A minibinder against a Rap1a immunity protein domain

A tryptophan on one of the target's helices marked the binding site, flanked by aliphatic side chains, several polar residues and a glycine-containing loop. The target was a Rap1a immunity protein domain-containing protein from Burkholderiaceae, and the sequence used may cover just one of its domains. Nothing here rests on a binding measurement: structures and outcomes alike were computed.

Target sequence: MSESEWDSVLTHIDSGNAAWVALVPKLAAGTDGGNSEDLGIGLAYALPKNPKAVLQAIDPDNGPVLGVSRVCSAPFIEDTVKDIPAYIKRAKVALSKVRDPSLQDVKKACLAELAKP

Starting binder: MSKKEAEELRKFLIKMLKTIAKRPKIKKAMKKYGVTLEDMIELANEAMGKAKTSDKEAEYISYMLDIAPFPENYKENKKELMKAMA

Predicted starting complex, target first:
Amino acid sequence: MSESEWDSVLTHIDSGNAAWVALVPKLAAGTDGGNSEDLGIGLAYALPKNPKAVLQAIDPDNGPVLGVSRVCSAPFIEDTVKDIPAYIKRAKVALSKVRDPSLQDVKKACLAELAKP
Amino acid sequence: MSKKEAEELRKFLIKMLKTIAKRPKIKKAMKKYGVTLEDMIELANEAMGKAKTSDKEAEYISYMLDIAPFPENYKENKKELMKAMA
């Protein structure tokens, strides 16, 4: 898999596009190591843009890659997000707007993770 | 969506299908049910060629990833995908 092909996929996910965010759990099954870490970071990037889709893509059966502790921990490792407190504020505001009853448990867990120092 | 971006997503799907087809359980089922990697690539190319938007690309990638692990159901799954693309 070429780097440009993977970067194209990640760009779609990072944008918060619902169809692409929903694809992430299936992509995780076909990826390894570093590429799998990119997917969790991608969901974190999408979180303030499309919190409903991100909450739906969180996968507790693949907790290290797509679990709440990964996706909702601001897992950025490069200078892609320079102001983490501002990101956390945006993510909390976006999550507060999610009303779907089926998502309230995972929403609460995600908010709790974002609140950790 | 640019022609270059669409081509890269198509190549990405084909590489994912190759990875799935290498799994021993799936490889054995493909042989048993007479489904080849070339069959899946042909279907993937047709689906991606009909995807006019980024949302449709994601949808058809998702569908191909759903059907590729189950060669025993390939004829029925291909038929359903072809209907969805119509």
């Amino acid at each position: 898999m070429s780097e440009s092909e993977w970067d194209s996929v990640l760009t779609h996910i990072d944008s918060g596009n619902a169809a692409w965010v929903a694809l992430v759990p299936k992509l995780a099954a076909g990826t390894d190591g570093g590429n799998s870490e990119d997917l969790g970071i991608g969901l974190a990037y999408a979180l303030p843009k499309n919190p409903k889709a991100v909450l739906q893509a969180i996968d507790p059966d693949n907790g290290p890659v797509l679990g709440v502790s990964r996706v909702c921990s601001a897992p950025f490792i490069e200078d892609t997000v320079k102001d983490i407190p501002a990101y956390i504020k945006r993510a909390k505001v976006a999550l507060s707007k999610v009303r779907d009853p089926s998502l309230q448990d995972v929403k609460k867990a995600c908010l709790a993770e974002l609140a950790k120092p | 969506m640019s022609k270059k971006e669409a081509e890269e997503l198509r190549k990405f799907l084909i590489k994912m299908l190759k990875t799935i087809a290498k799994r021993p359980k799936i490889k054995k089922a493909m042989k048993k049910y007479g489904v080849t990697l070339e069959d899946m690539i042909e279907l993937a190319n047709e689906a991606m060629g009909k995807a006019k938007t980024s949302d449709k690309e994601a949808e058809y990638i998702s569908y191909m990833l759903d059907i590729a692990p189950f060669p025993e159901n390939y004829k029925e799954n291909k038929k359903e995908l072809m209907k969805a693309m119509a």

The 86-residue binder faced the target mainly with helices 1 and 4, both of which met that tryptophan, Trp20. Each mutant was made from the current lead, meaning the best design up to that point, and was compared with it.

1. Glu8→Lys reversed a charge on binder helix 1, where the glutamate had hydrogen-bonded to target Ser4 and rested against target Glu5. The predicted binding outlook was strongly positive, and this mutant became the current lead. Lys8 kept the bond to Ser4 but no longer lay against the target glutamate. Nearby, binder Glu5 gained a hydrogen bond to target Ser8, and binder Leu9 met target His12. The likeliest benefit was relief of repulsion between neighboring acidic side chains, since no new salt bridge appeared.

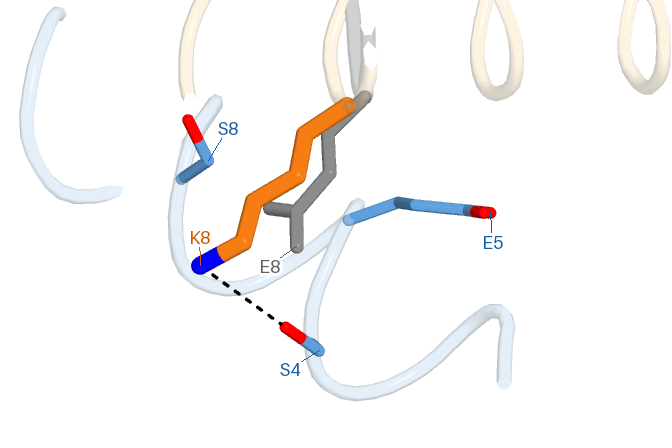
Glu8→Lys beside target Ser4, Glu5 and Ser8, with the old side chain in gray, the new one in orange and target residues in blue. Dashes in these pictures mark polar contacts in a single prediction; the discussion ignores those that don't recur across predictions.

2. Phe12→Ile put a smaller, branched side chain on helix 1, where the aromatic ring had nestled among target Trp6, Val9 and Leu27. The mutant was flagged as far looser in predicted binding than the current lead and was dropped. It could not be placed reliably on the target, so its contacts were unknown. Isoleucine is also hydrophobic, which suggested that this patch needed the reach and flat face of the ring.

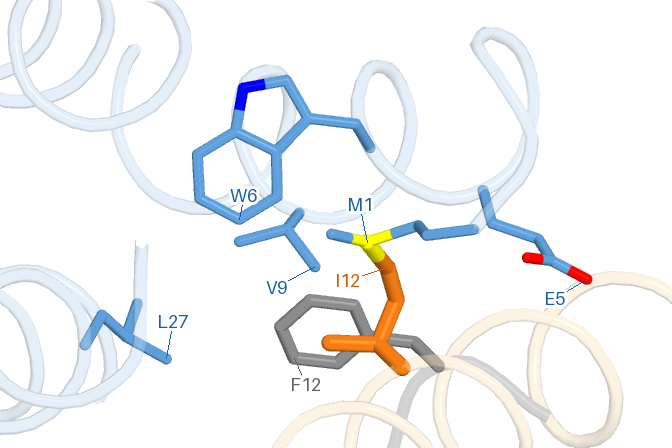
Phe12→Ile with target Met1, Glu5, Trp6, Val9 and Leu27.

3. Lys15→Ser and Glu57→Ala were made together. On helix 1, Lys15 had leaned on target Glu5 and formed a salt bridge with it, while Glu57 on helix 4 had only grazed target Trp20. The pair was predicted to be favorable for binding, and both were carried forward. Ser15 sat against target Met1 and hydrogen-bonded to its backbone, whereas Ala57 remained marginal. Binder Glu5 and Lys8 also settled against target His12 and Ser8, respectively. A short hydroxyl side chain may have suited the start of the target chain, but neither substitution was tested alone.

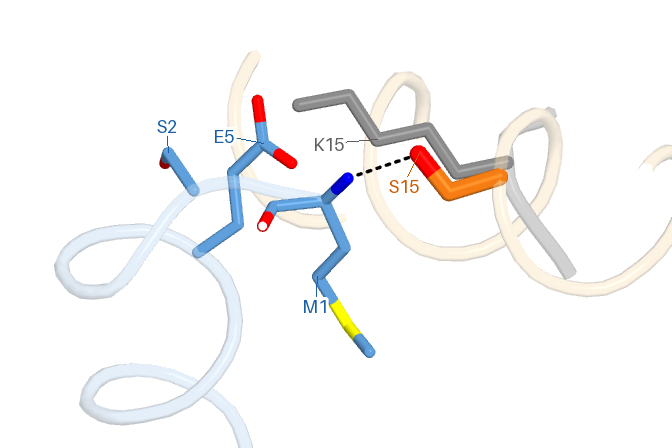
Lys15→Ser with target Met1, Ser2 and Glu5.

4. Glu5→Gly removed a side chain from binder helix 1 that had hydrogen-bonded to target Ser8 and His12 and lain against the histidine. The mutant's predicted affinity stayed about level with that of the current lead, which was retained. Glycine made no lasting contact with the target. The lost bonds were probably worth little, as is common for polar groups that can bond to water instead.

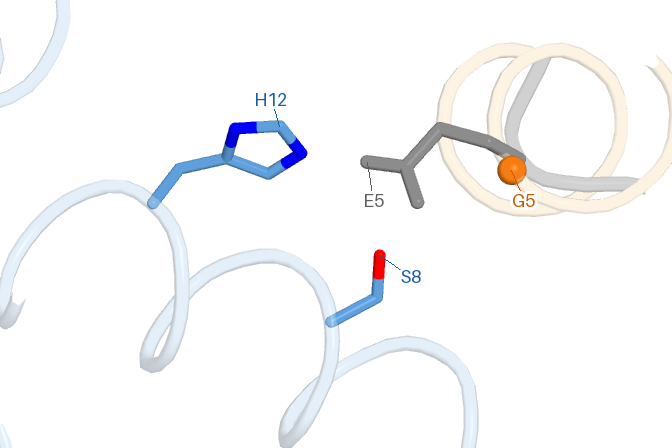
Binder Glu5→Gly with target Ser8 and His12.

5. Phe12→Asp and Leu65→Lys placed charges on helices 1 and 4. Phe12 had contacted target Met1, Trp6, Val9 and Leu27, and Leu65 had lain along target Lys26. The computed binding outlook was strongly negative, and neither substitution was kept. No dependable bound arrangement emerged. Burying a carboxylate in a nonpolar patch would be costly, and a lysine could repel target Lys26. The shares could not be separated, although mutant 2 suggested that losing the ring might have been enough.

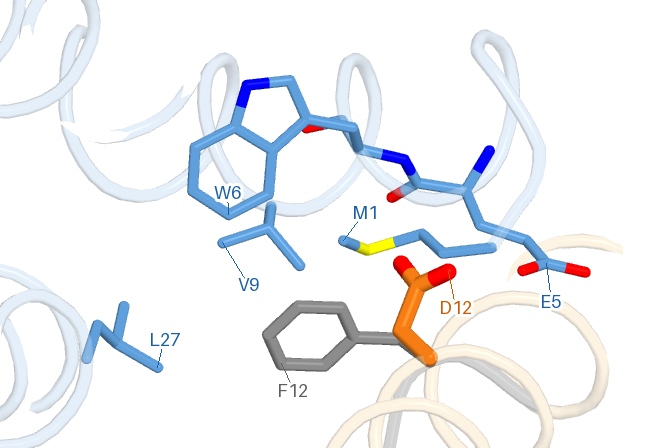
Phe12→Asp, overlaid on the earlier design's pose, with target Met1, Glu5, Trp6, Val9 and Leu27.

6. Arg23→Lys exchanged basic residues in the binder loop after helix 1, where arginine had hydrogen-bonded to the backbone of target Ala29. The prediction flagged it as probably indistinguishable from the current lead, so arginine stayed. Lys23 only brushed Ala29. The backbone bond apparently added little, perhaps because holding a long, flexible side chain in place offset its benefit.

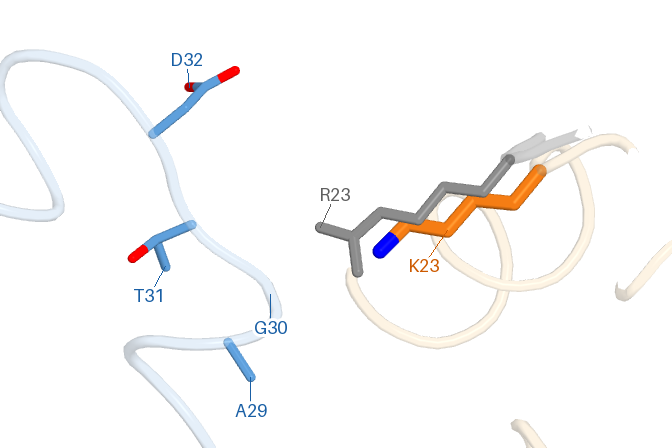
Arg23→Lys with target Ala29, Gly30, Thr31 and Asp32.

7. Pro69→Phe changed a helix 4 residue that had made no persistent contact with the target. The substitution was computed to be favorable for binding and joined the current lead. The new ring lay against target Ala29 and Gly30, and binder Ile20 also reached Gly30. Such small residues leave the backbone accessible, plausibly offering a shallow surface for an aromatic ring to cover. Removing a proline may also have eased the helix.

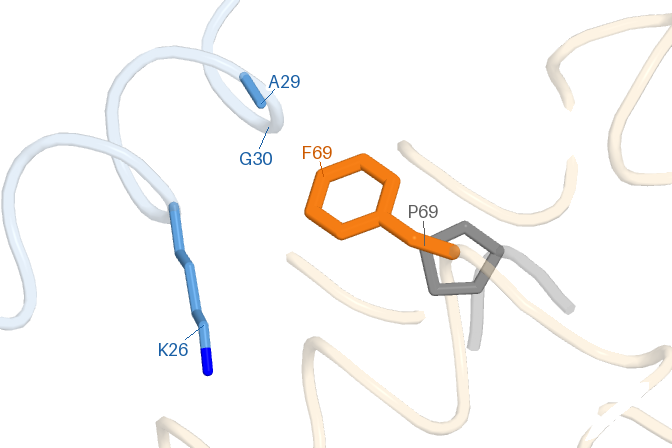
Pro69→Phe with target Lys26, Ala29 and Gly30.

8. Glu46→Lys reversed a charge on helix 3, at a position with no regular partner on the target. The mutant's modelled affinity remained about that of the current lead, and it was not adopted. Lys46 found no partner either. The contrast with mutant 1 suggested that the earlier gain came from local chemistry more than from the binder's overall charge.

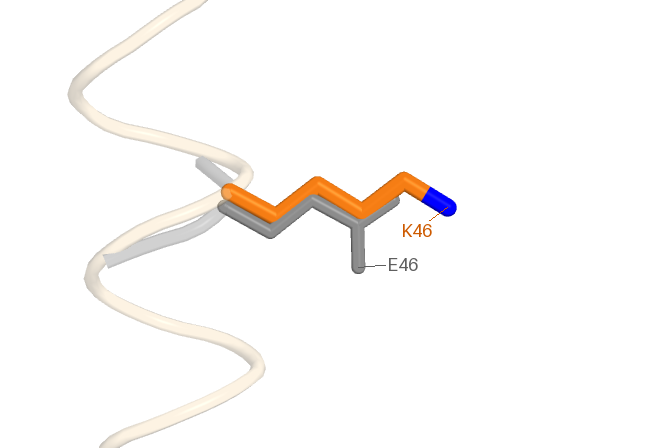
Glu46→Lys, with no target residue near enough to be drawn.

9. Ala58→Ile enlarged a helix 4 residue whose methyl group had sat against target Ala19 and Trp20. The predicted outlook for binding was strongly negative, so alanine was retained. Ile58 touched the same residues, but binder Lys8 came away from target Ser8, and binder Ser54 lost its hydrogen bond to target His12. A salt bridge present in the current lead, between binder Arg23 and target Asp32, also disappeared. The branched side chain probably needed more room than this close approach allowed.

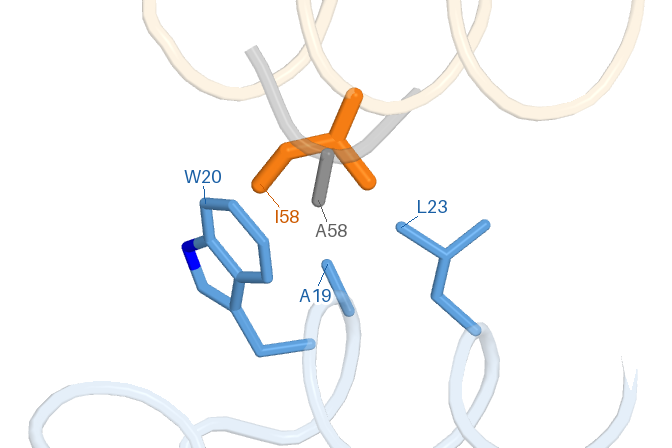
Ala58→Ile with target Ala19, Trp20 and Leu23.

10. Glu5→Leu put a nonpolar residue on binder helix 1 in place of the glutamate bonded to target Ser8 and His12. Its predicted binding was flagged as much like that of the current lead, which stood. Leu5 rested on His12 without hydrogen bonding. The contacts of binder Lys8, Arg23 and Ser54 that vanished in mutant 9 vanished here too, so their loss alone was unlikely to explain that earlier drop.

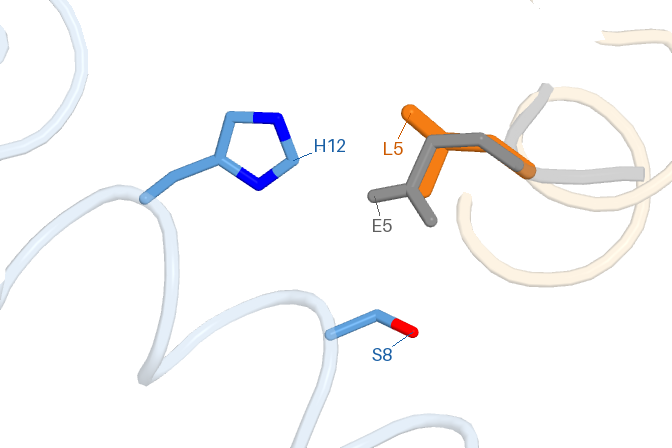
Binder Glu5→Leu with target Ser8 and His12.

11. Glu5→Asn offered a shorter, uncharged group where the binder's glutamate had met target Ser8 and His12. It was predicted to be neutral for binding and was not carried forward. Asn5 hydrogen-bonded to both residues. Binder Lys8 and Leu9 gained packing against target Ser4 and Val9, respectively, while binder Arg23 lost its bridge to target Asp32. With glycine, leucine and asparagine all tolerated, neither charge nor hydrogen bonding seemed important here.

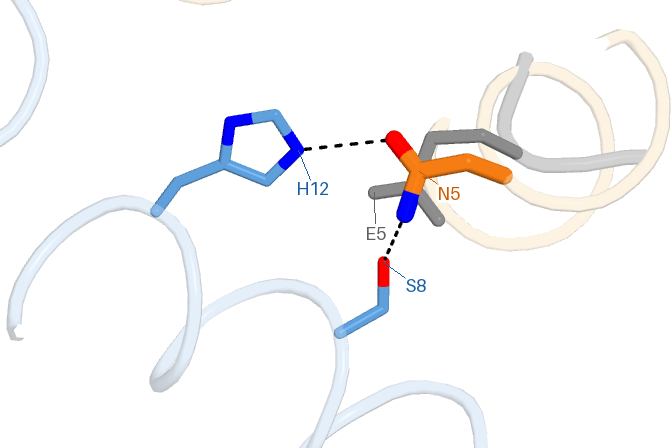
Binder Glu5→Asn with target Ser8 and His12.

12. Ile20→Asn on binder helix 1 was combined with Ala58→Met on helix 4. The isoleucine had touched target Gly30, and the alanine target Ala19 and Trp20. The mutant's predicted affinity sank far below that of the current lead, and it was set aside. Asn20 had no stable contact, Met58 additionally reached target Leu23, and the binder shifted on the target. Binder Glu5 and Lys8 lost their hydrogen bonds, while binder Phe12, Ser15 and Met16 picked up target Trp20, Glu5 and Met1, respectively. Crowding at position 58 would fit mutant 9, though losing the isoleucine may have contributed.

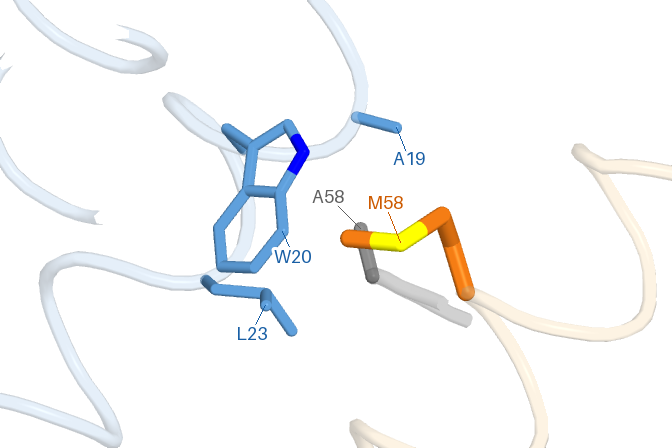
Ala58→Met with target Ala19, Trp20 and Leu23.

13. Glu76→Lys reversed a charge on helix 5, where the glutamate had no sustained contact with the target. The computed binding outlook was neutral, and the current lead was unchanged. Lys76 did not engage the target either. As on helix 3, a charge outside the interface seemed to matter little.

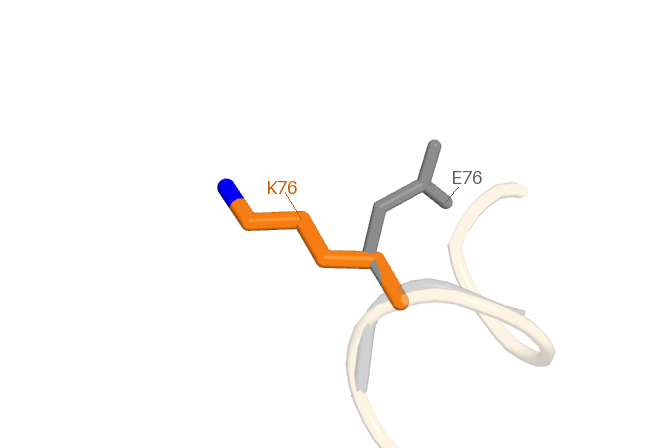
Glu76→Lys, with no target residue close enough to show.

14. Asp66→Glu lengthened the helix 4 side chain that had formed a salt bridge with target Lys26. The prediction flagged the mutant as about equal to the current lead, so aspartate stayed. Glu66 kept the bridge. Binder Asp55 gained contact with target Ala19, and binder Ser62 a backbone hydrogen bond with target Lys26, while binder Arg23 parted from target Asp32. The flexible lysine could presumably accommodate either acid.

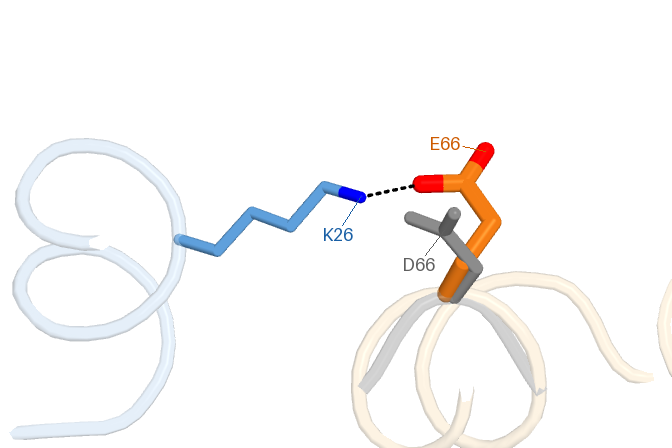
Asp66→Glu with target Lys26.

15. Glu5→Asp and Ile61→Lys were introduced together. Binder Glu5 had bonded to target Ser8 and His12, and Ile61 on helix 4 had fitted against target Trp20 and Leu23. The pair was predicted to be highly unfavorable for binding and was discarded. The mutant's position on the target was too uncertain to assign contacts. Because position 5 had tolerated varied residues, a charge in the hydrophobic contact at 61 was the likelier cause, although no mutant isolated it.

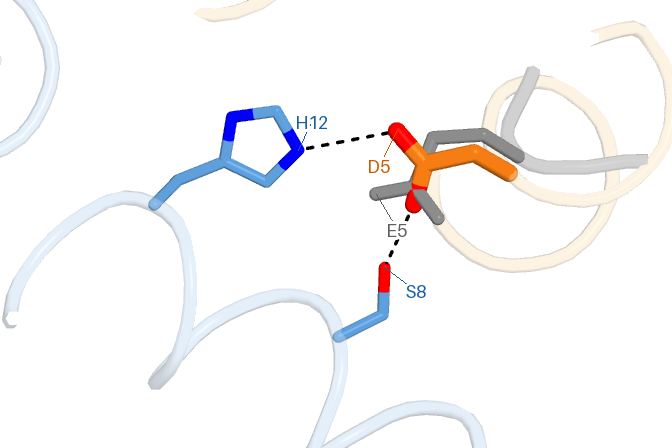
Binder Glu5→Asp with target Ser8 and His12.

16. Ala58→Asn placed a polar amide on helix 4, where the methyl group had met target Ala19 and Trp20. The mutant's expected affinity fell far below that of the current lead, and alanine stayed. Asn58 kept both contacts and added a hydrogen bond to the Ala19 backbone, but binder Asp55 lost its bond to target Asn17. The new bond probably could not repay the cost of fitting a larger group into a tight space and stripping its water.

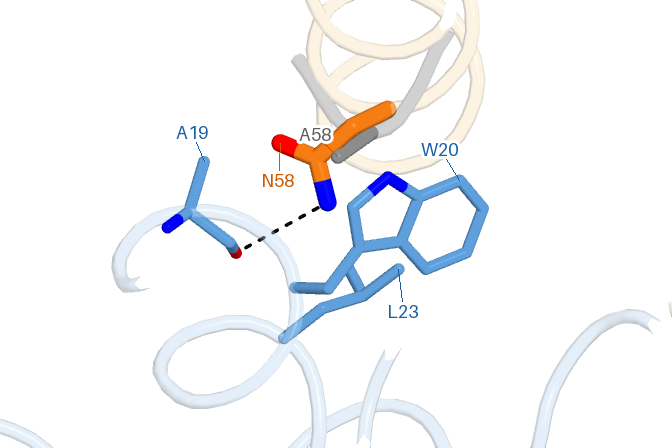
Ala58→Asn with target Ala19, Trp20 and Leu23.

17. Ala58→Tyr put an aromatic ring in place of the same alanine, next to target Ala19 and Trp20. The modelled binding outlook was strongly negative, and the current lead was kept. Tyr58 touched both residues and target Leu23, and hydrogen-bonded to the Ala19 backbone. Farther off, binder Met16, Ile20 and Arg23 lost contacts with target Leu27, Gly30 and Asp32, respectively. Extra bulk probably disturbed the seating of the binder, an explanation that fitted every replacement tried here.

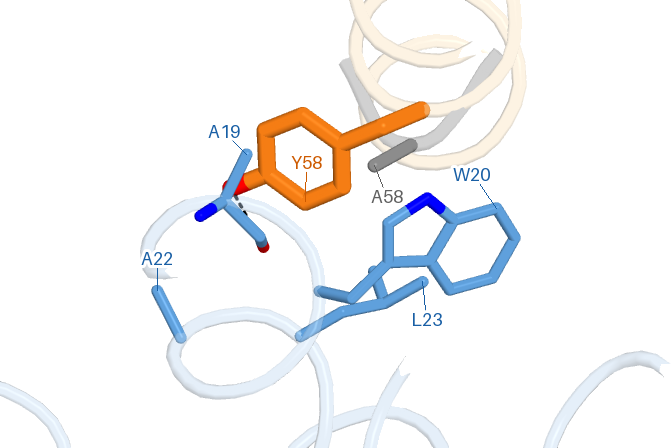
Ala58→Tyr with target Ala19, Trp20, Ala22 and Leu23.

The best design overall was mutant 7, carrying Glu8→Lys, Lys15→Ser, Glu57→Ala and Pro69→Phe. Its predicted binding was far better than that of the start, and its interface was modelled with confidence.

Final binder: MSKKEAEKLRKFLISMLKTIAKRPKIKKAMKKYGVTLEDMIELANEAMGKAKTSDKAAEYISYMLDIAFFPENYKENKKELMKAMA

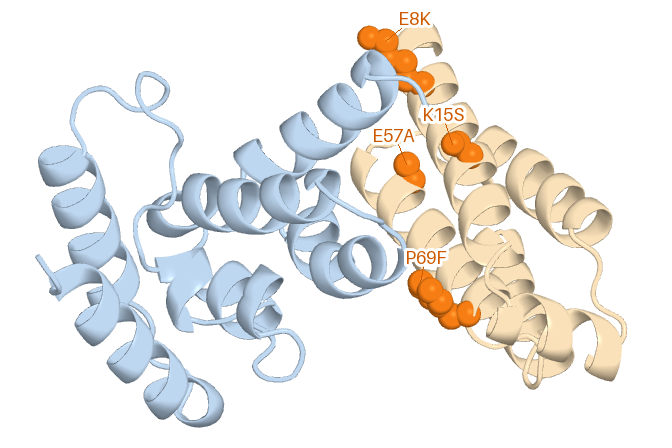
The whole final complex, with the target in pale blue, the binder in pale orange and side chains that differ from the start as orange spheres.

The predictions favored a binder with a closely fitted nonpolar face on helices 1 and 4. Position 12 called for an aromatic ring against target Met1, Trp6, Val9 and Leu27, where even isoleucine fell far short. Position 58 called for a very small side chain against target Ala19 and Trp20, as every mutant with something larger than alanine fared much worse. A hydrophobic residue at 61, facing target Trp20 and Leu23, also appeared important, though that evidence came from a double mutant. Phenylalanine at 69 usefully extended the face over target Ala29 and Gly30.

At the polar edge, the predictions strongly preferred lysine to glutamate at binder position 8, and favored serine at 15 together with alanine at 57. Either acid served at 66 and either arginine or lysine at 23, while positions 5, 46 and 76 tolerated the single substitutions tried. The features to avoid, on these predictions, were an acid at 8 beside target Glu5, loss of the ring at 12, added bulk at 58 and, probably, charged side chains within the hydrophobic contacts.